# Redesigning a nanobody against a Hymenobacter DUF86 protein

The target is a DUF86 domain-containing protein from Hymenobacter: MHIRDEVLFLQRCRSAYELGTIIHDETLSRAVVRSLEIIGEATKHVPLAWRDAYSQVQWKGIAGIRDRMIHHYFDIDFEIVAAVLENDLDTLGKTVALMLSELIDNPLHFS

The starting nanobody, numbered sequentially along its chain: EVQLVESGGGQVETGGSLRLSCQASGSISIFNALAWFRQRPGKEREFVATIFRSSGRTTYGSSVKGRFTISRDNAKSTVYLQMNSLKPEDTAVYYCYARRGYGPSWGQGTQVTVSS

Predicted complex (target, then binder):
């Protein structure tokens, strides 16, 4: 699942670098923004029933994260990038792990 | 292209204070983030402080938190760094930084020297 892979990458970045370094380094910030875009797009494909069941995640905000971060090609809201890295990343990672565990344990649990 | 010029550097004793200024050649209100970086002798350039456009929220590097304050004056197109309780390890060239997208603008740097 792309969400899990991207969260793991972002968590590695956060462990290796200070937040101010991540958001101001051109190479790291490009990689982080791209990972958040992938997460946002993949979130749109999470079924509503699952999003309702795991409401600890701010699914609407994550699904719209590209539009929240990027206003024009040259105007990127790095405050949102910083906030997601600080506040939302771990909850998303734990929740996606639980969702994957549920699918493996209950493969016929579909509506 | 915005030009950034730092001033206010100099020599100060341990425990002292300095205020750095960064004058921009144009409006600073277009930048999502304004920041200060520094390069200590023999070290890589490191993050010091950021102020964000939308909320005015600030963040600081762990070694300066509680002692340094970043601020801005949009009318004067100026960014400030108030440095209090200075230590010898704060000795560095301090750089002003402005960013809207991925391409940052840097100032030339101003030397701060903190003597024992």
């Amino acid at each position: 699942m792309h969400i899990r892979d991207e969260v793991l990458f972002l968590q590695r970045c956060r462990s290796a670098y200070e937040l101010g370094t991540i958001i101001h380094d051109e190479t790291l910030s490009r990689a982080v923004v791209r990972s958040l875009e992938i997460i946002g797009e993949a979130t749109k494909h999470v079924p509503l029933a699952w999003r309702d069941a795991y409401s600890q995640v701010q699914w609407k905000g994550i699904a719209g994260i590209r539009d929240r971060m990027i206003h024009h090609y040259f105007d990127i809201d790095f405050e949102i990038v910083a906030a997601v890295l600080e506040n939302d990343l771990d909850t998303l990672g734990k929740t996606v792990a639980l969702m994957l565990s549920e699918l493996i344990d209950n493969p016929l649990h579909f509506s | 292209e915005v030009q950034l010029v730092e001033s206010g550097g100099g020599q100060v004793e341990t425990g002292g204070s300095l205020r750095l200024s960064c004058q921009a050649s144009g409006s600073i209100s277009i930048f999502n983030a304004l920041a200060w970086f520094r390069q200590r002798p023999g070290k890589e350039r490191e993050f010091v402080a950021t102020i964000f456009r939308s909320s005015g929220r600030t963040t600081y590097g762990s070694s300066v938190k509680g002692r340094f304050t970043i601020s801005r004056d949009n009318a004067k197109s100026t960014v400030y760094l108030q440095m209090n309780s200075l230590k010898p390890e704060d000795t560095a060239v301090y750089y002003c930084y402005a960013r809207r997208g991925y391409g940052p603008s840097w100032g030339q740097g101003t030397q701060v020297t903190v003597s024992s």

All structures and binding outcomes here are computed predictions, with no experiment behind them.

## Trial 1: Ala35Pro + Gly101Ser

The binder's Ala35 rests against target His24, and its Gly101 forms a backbone hydrogen bond with target Phe74. With both substitutions installed, the binder is predicted to be about equivalent, so the starting design remains the baseline.

Pro35 still meets His24. Ser101 only grazes the target's Phe74 loop, and binder Arg53 loses its salt bridge to target Asp75, apparently at little overall cost.

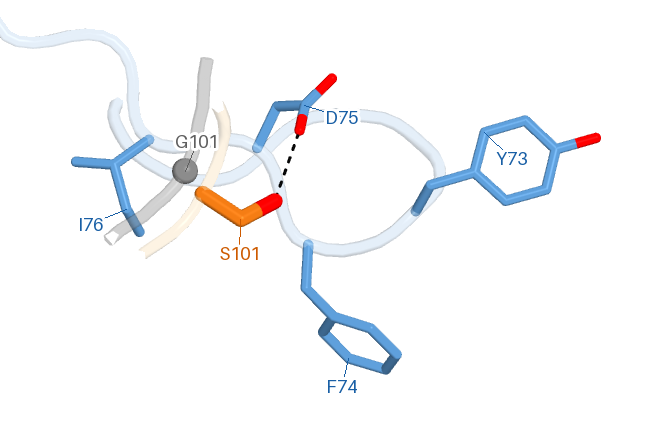
Gly101Ser beside target Phe74, Asp75 and Ile76, with the old side chain gray, the new one orange and target residues blue. Only one of the repeated predictions is pictured each time, with dashes for its possible hydrogen bonds; the discussion ignores those that don't recur across predictions.

## Trial 2: Tyr102Phe + Pro104Tyr

In the binder's CDR3 loop, Tyr102 lies against target Arg30, Val33, Ile76 and Phe78, while Pro104 makes no lasting contact. Relative to the baseline, predicted affinity is raised, and both substitutions carry forward.

Phe102 keeps the same neighbors, so the hydroxyl seems dispensable in this largely nonpolar patch. Tyr104 reaches target Glu26, packing against it and forming a hydrogen bond. That added contact may explain the gain, though neither change is tested alone.

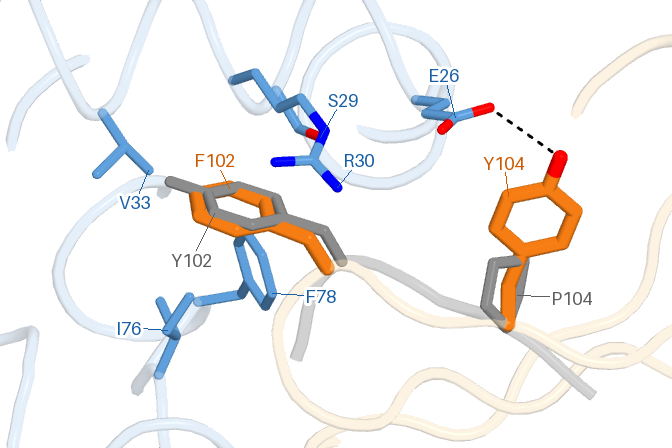
Tyr102Phe + Pro104Tyr with target Glu26, Arg30, Val33, Ile76 and Phe78.

## Trial 3: Arg57Ser + Thr59Val

In CDR2, binder Arg57 touches target Glu79 and forms a salt bridge with target Glu86. Binder Thr59 has no steady partner. On this prediction, the pair would make binding stronger, and it joins the baseline.

Ser57 gives up the salt bridge but hydrogen-bonds to Glu79. Val59, with a methyl in place of threonine's hydroxyl, settles against target Leu19. A short polar bond and a new hydrophobic contact may together outweigh the lost charge pair.

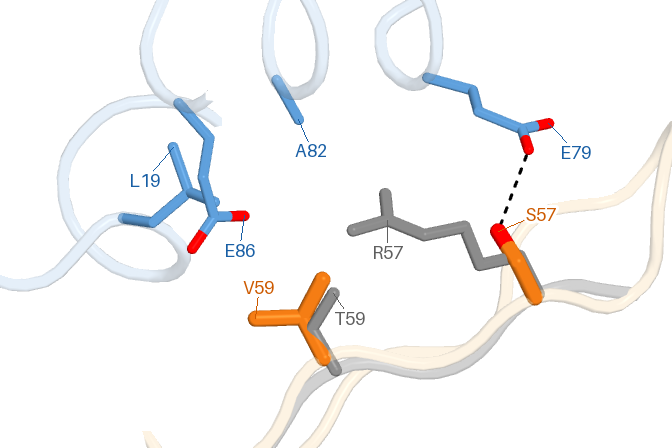
Arg57Ser + Thr59Val with target Leu19, Glu79 and Glu86.

## Trial 4: Asn32Leu + Ser57Val

Binder Asn32, in CDR1, hydrogen-bonds to the backbone of target Ile76, as binder Ser57 does to target Glu79. With these substitutions, the binder is predicted to be far inferior, and the baseline stays.

Leu32 leans on target Asp75 and Ile76, and Val57 hardly reaches Glu79. Neither side chain can hydrogen-bond, which probably suits this acidic stretch poorly.

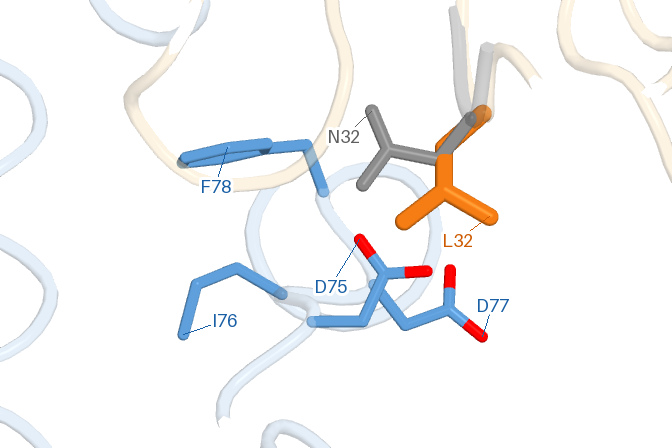
Asn32Leu near target Asp75, Ile76, Asp77 and Phe78.

## Trial 5: Asn32Val + Phe52Lys

Binder Asn32 bonds to the target's Ile76 backbone, and binder Phe52 sits against target Ile23, Phe78 and Glu79. Computed affinity falls sharply, so both substitutions are dropped.

The variant has no reliable docked position, leaving no contacts to interpret. Removing a hydrogen bond while putting a charge beside hydrophobic residues is a plausible cause.

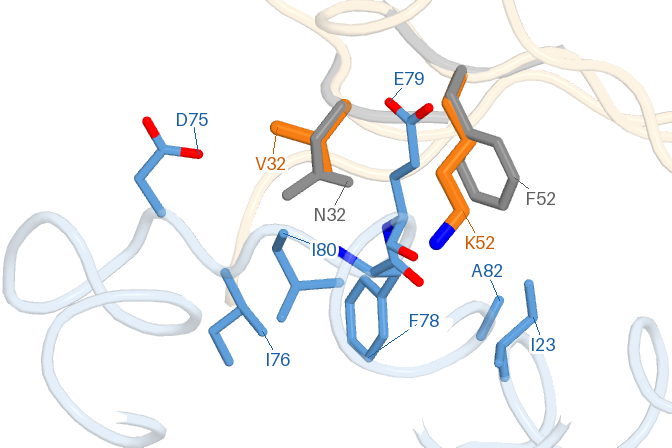
Asn32Val + Phe52Lys, laid onto the earlier design's pose, with target Ile23, Ile76, Phe78 and Glu79.

## Trial 6: Phe52Tyr + Ser54Tyr

Binder Phe52 touches target Ile23, Phe78 and Glu79, and binder Ser54 hydrogen-bonds to that same glutamate. These substitutions would make modelled binding much weaker, and the baseline holds.

Tyr52 no longer reaches Ile23. Tyr54 trades Glu79 for target His71, Asp75 and Asp77, while the binder's Val59 contact with target Leu19 and its Tyr104 bond to target Glu26 disappear. The extra bulk may shift the whole binder.

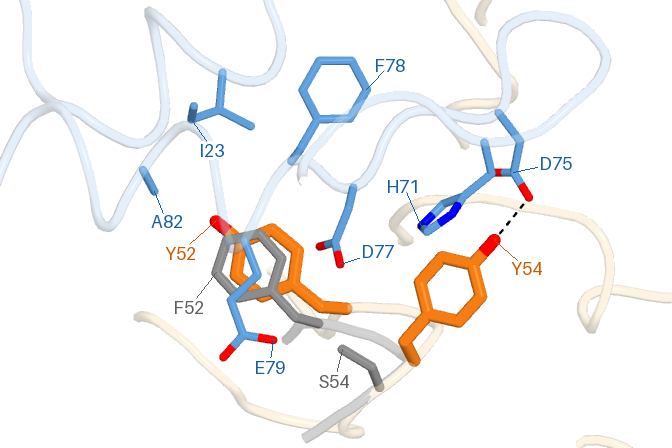
Phe52Tyr + Ser54Tyr with target Ile23, His71, Asp75, Asp77, Phe78 and Glu79.

## Trial 7: Ser54Arg + Tyr97Leu + Gly103Ser

Binder Ser54 bonds to target Glu79, Tyr97 presses on target His24 and bonds to its backbone, and Gly103 has no steady contact. With all three replaced, the binder is predicted to be superior and becomes the baseline.

Arg54 forms salt bridges with target Asp77 and Glu79, a natural match for neighboring acids and the likeliest contributor, although it is not isolated. Leu97 keeps the His24 packing without the hydrogen bond, and Ser103 stays unengaged.

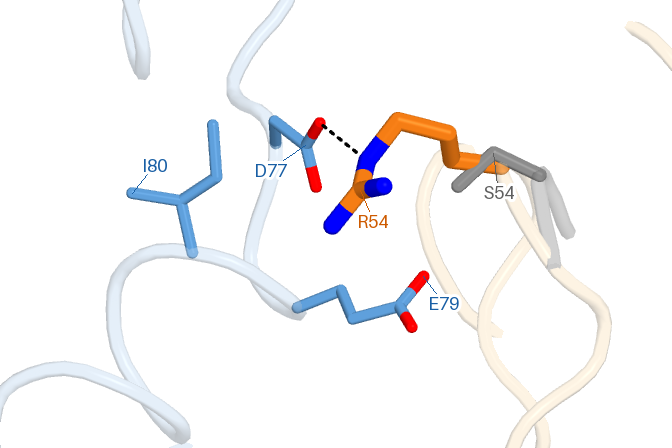
Ser54Arg beside target Asp77, Glu79 and Ile80.

## Trial 8: Ala33Thr + Leu97Gly

Binder Ala33 just brushes target His24 and Phe78, while binder Leu97 packs against His24. Predicted affinity is greatly lowered, and the baseline is unchanged.

Thr33 remains marginal, and Gly97 loses touch with the target. Binder Arg99 also loses its bond to His24. Tyrosine and leucine both covered this histidine from position 97, so glycine probably leaves a gap.

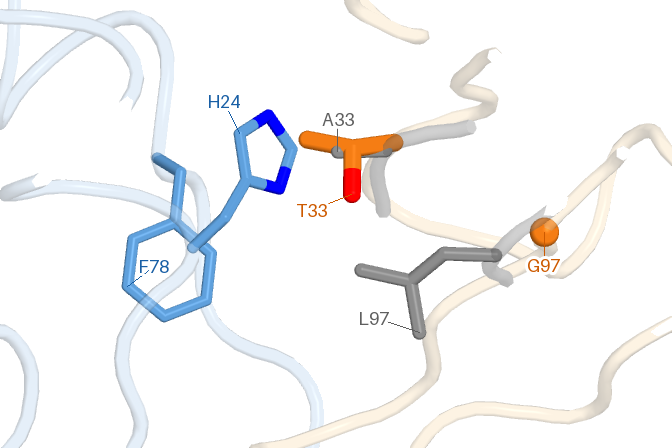
Ala33Thr + Leu97Gly with target His24 and Phe78.

## Trial 9: Asn32Gly + Ala35Ile + Phe102Leu

Binder Asn32 now bonds to target Asp75 and Ile76 and touches Phe78. Binder Ala35 meets target His24, and binder Phe102 covers target Ser29, Arg30, Val33 and Ile76. On this prediction, binding would be far weaker, so none of the three is kept.

Gly32 makes no steady contact, and Leu102 retains only Arg30 and Ile76. Ile35 still touches His24 but may crowd it, since binder Phe47 and Leu97 no longer do.

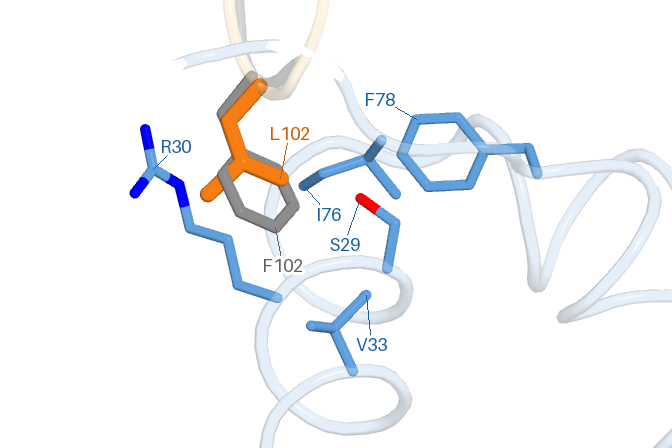
Phe102Leu among target Ser29, Arg30, Val33 and Ile76.

## Trial 10: Ser55Asp + Arg99His

Binder Ser55 hydrogen-bonds to target Glu79. Binder Arg99 bonds to the target's Ile23 backbone, His24 and Ser29, and lies against Phe78. The substituted binder is expected to be much inferior and is set aside.

Asp55 puts a negative charge next to Glu79, which likely repels it. His99 keeps His24 and Phe78 but misses Ile23 and Ser29, presumably for lack of arginine's reach.

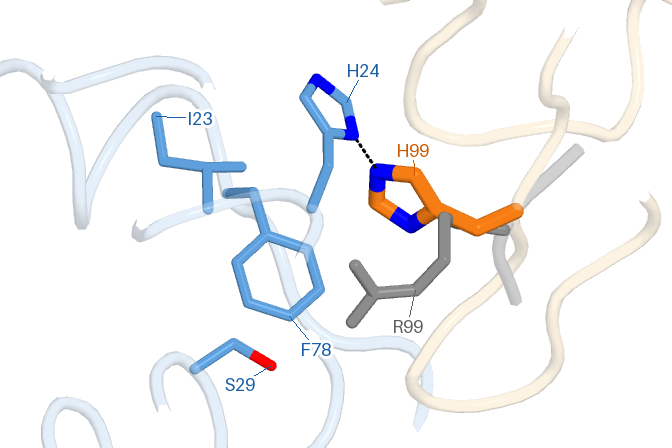
Arg99His with target Ile23, His24, Ser29 and Phe78.

## Trial 11: Asn32Gln + Arg99Met

Binder Asn32 holds the target's Asp75 and Ile76, and binder Arg99 links the target's Ile23, His24 and Ser29. Against the baseline, computed affinity drops steeply, and the pair is discarded.

No dependable binding arrangement emerges. Methionine lacks arginine's hydrogen-bond donors, and glutamine may carry its amide too far out, but their effects cannot be separated.

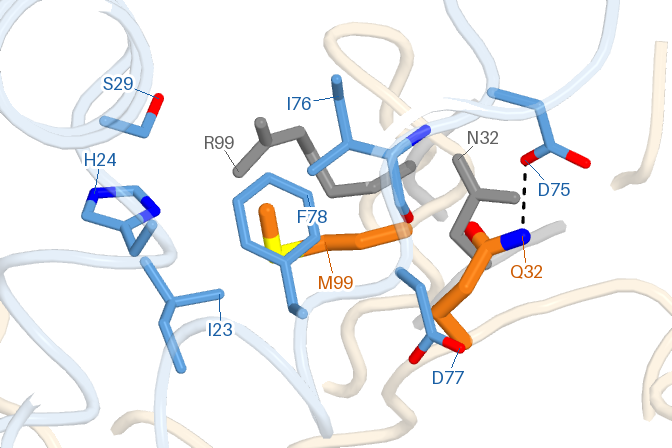
Asn32Gln + Arg99Met with target Ile23, His24, Ser29, Asp75 and Ile76.

## Trial 12: Arg54His + Val59Ile + Phe102Ser

Binder Arg54 pairs with target Asp77 and Glu79, Val59 touches target Leu19, and Phe102 fills the patch around target Val33. These changes would make predicted binding far weaker, so the baseline stands.

Ile59 preserves the Leu19 contact, but His54 disengages and Ser102 only skims target Arg30. Losing both charge pairing and aromatic packing probably accounts for the decline.

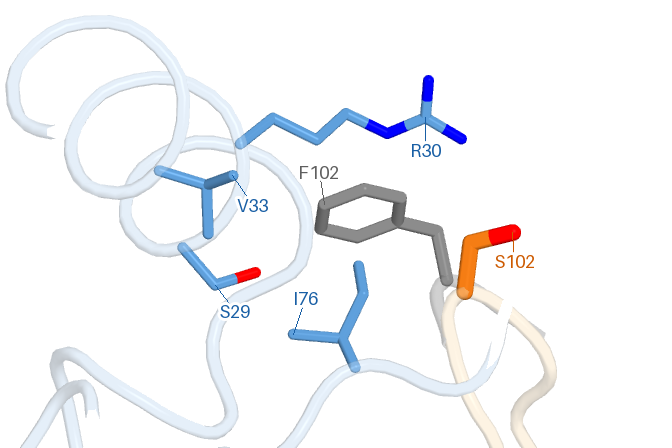
Phe102Ser with target Ser29, Arg30, Val33 and Ile76.

## Trial 13: Phe52Arg + Arg53Lys

Binder Phe52 rests on target Phe78, Glu79 and Ala82, and binder Arg53 forms a salt bridge with target Asp75. With both replaced, the binder is predicted to be far inferior and goes no further.

Its placement on the target is too uncertain to read. Lys53 preserves the charge, so suspicion falls on Arg52, echoing the earlier variant with lysine there.

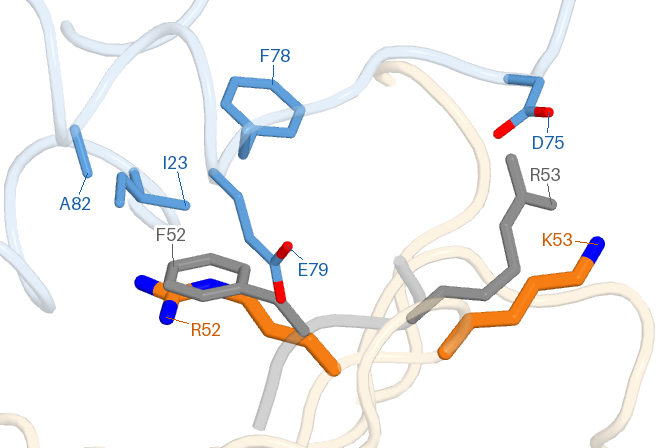
Phe52Arg + Arg53Lys with target Asp75, Phe78, Glu79 and Ala82.

## Trial 14: Val59Phe + Arg99Ile

Binder Val59 meets target Leu19, while binder Arg99 bonds to target Ile23, His24 and Ser29. Modelled affinity is drastically lowered, leaving the baseline in place.

Again there is no trustworthy pose. Isoleucine cannot supply arginine's hydrogen bonds, and phenylalanine may be too large beside Leu19.

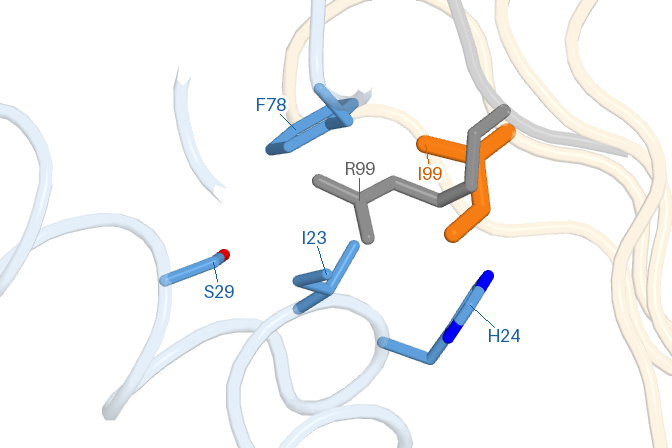
Arg99Ile with target Ile23, His24, Ser29 and Phe78.

## Trial 15: Gly101Ile + Phe102Tyr

Binder Gly101 pairs backbone to backbone with target Phe74, and binder Phe102 contacts target Ser29, Arg30, Val33 and Ile76. On this prediction, binding would be weaker, and neither substitution is adopted.

Ile101 packs against target Phe74, Asp75 and Ile76 but loses the backbone bond. Tyr102 misses Val33. Since tyrosine reached Val33 in the starting design, the branched isoleucine may be displacing the loop.

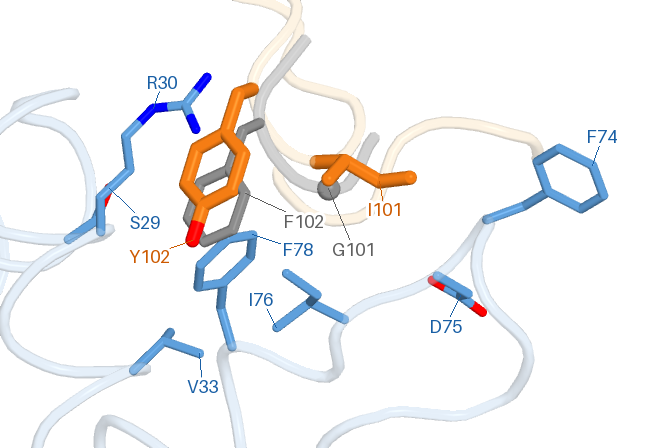
Gly101Ile + Phe102Tyr with target Arg30, Val33, Phe74, Asp75 and Ile76.

## Trial 16: Gly101Lys + Phe102His + Tyr104His

Binder Gly101 bonds to target Phe74, Phe102 occupies the target's Val33 patch, and Tyr104 hydrogen-bonds along target His24, Asp25 and Glu26. This binder is predicted to be inferior, so the baseline remains.

Lys101 touches Phe74 and bonds to the backbone of target Tyr73 instead. His102 loses target Ser29, and His104 keeps only its His24 bond and Glu26 packing. The smaller rings probably cover this surface less fully.

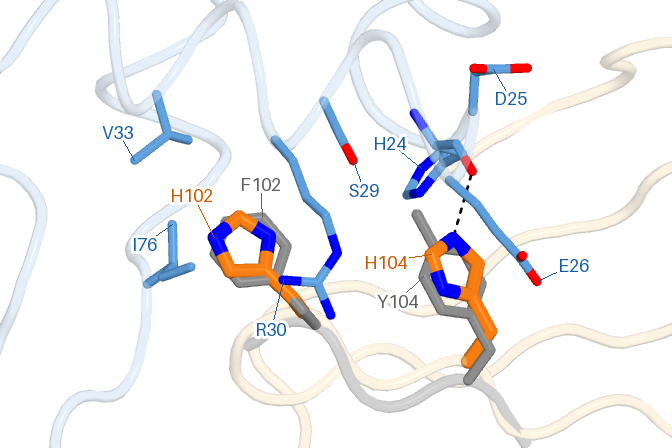
Phe102His + Tyr104His with target His24, Asp25, Glu26, Arg30, Val33 and Ile76.

## The resulting design

The best design comes from trial 7 and carries Ser54Arg + Arg57Ser + Thr59Val + Tyr97Leu + Tyr102Phe + Gly103Ser + Pro104Tyr. It is predicted to bind far better than the start, with moderate confidence in the modelled interface.

Its sequence: EVQLVESGGGQVETGGSLRLSCQASGSISIFNALAWFRQRPGKEREFVATIFRRSGSTVYGSSVKGRFTISRDNAKSTVYLQMNSLKPEDTAVYYCLARRGFSYSWGQGTQVTVSS

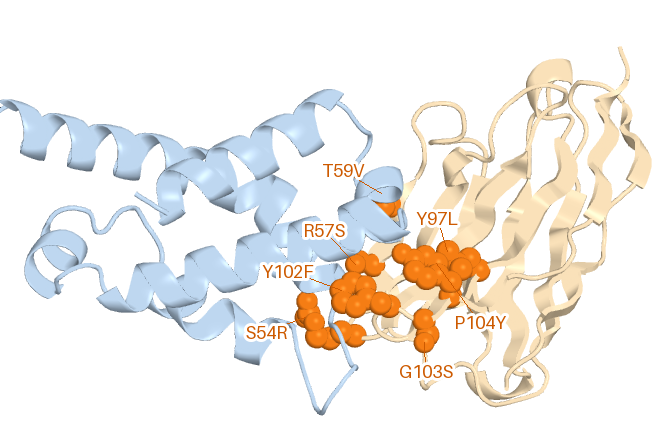
The final complex, with the target pale blue, the binder pale orange and side chains that differ from the start as orange spheres.

## What this target wants

Every trial combines substitutions, so preferences at single positions are inferences.

Around target His24, the predictions favor close packing from binder Ala35, Phe37, Phe47, Thr50 and Leu97, with Arg99 and Tyr104 supplying hydrogen bonds there and nearby. Along the target's acidic Asp75, Asp77 and Glu79, they favor positive charges and hydrogen-bond donors: binder Asn32, Arg53, Arg54, Ser55 and Ser57.

The nonpolar patches appear to suit binder Phe52 against target Phe78, Phe102 against target Val33 and Ile76, and a modest aliphatic side chain at binder position 59 against target Leu19. Binder Gly101 preserves a backbone bond to target Phe74, although a serine variant scores about as well.

The predictions argue against a negative charge beside target Glu79, a positive one at binder position 52, small side chains at 97 or 102, and large ones at 101. Every variant that replaces binder Asn32, Phe52 or Arg99 is predicted to bind far worse, making these the positions to protect first.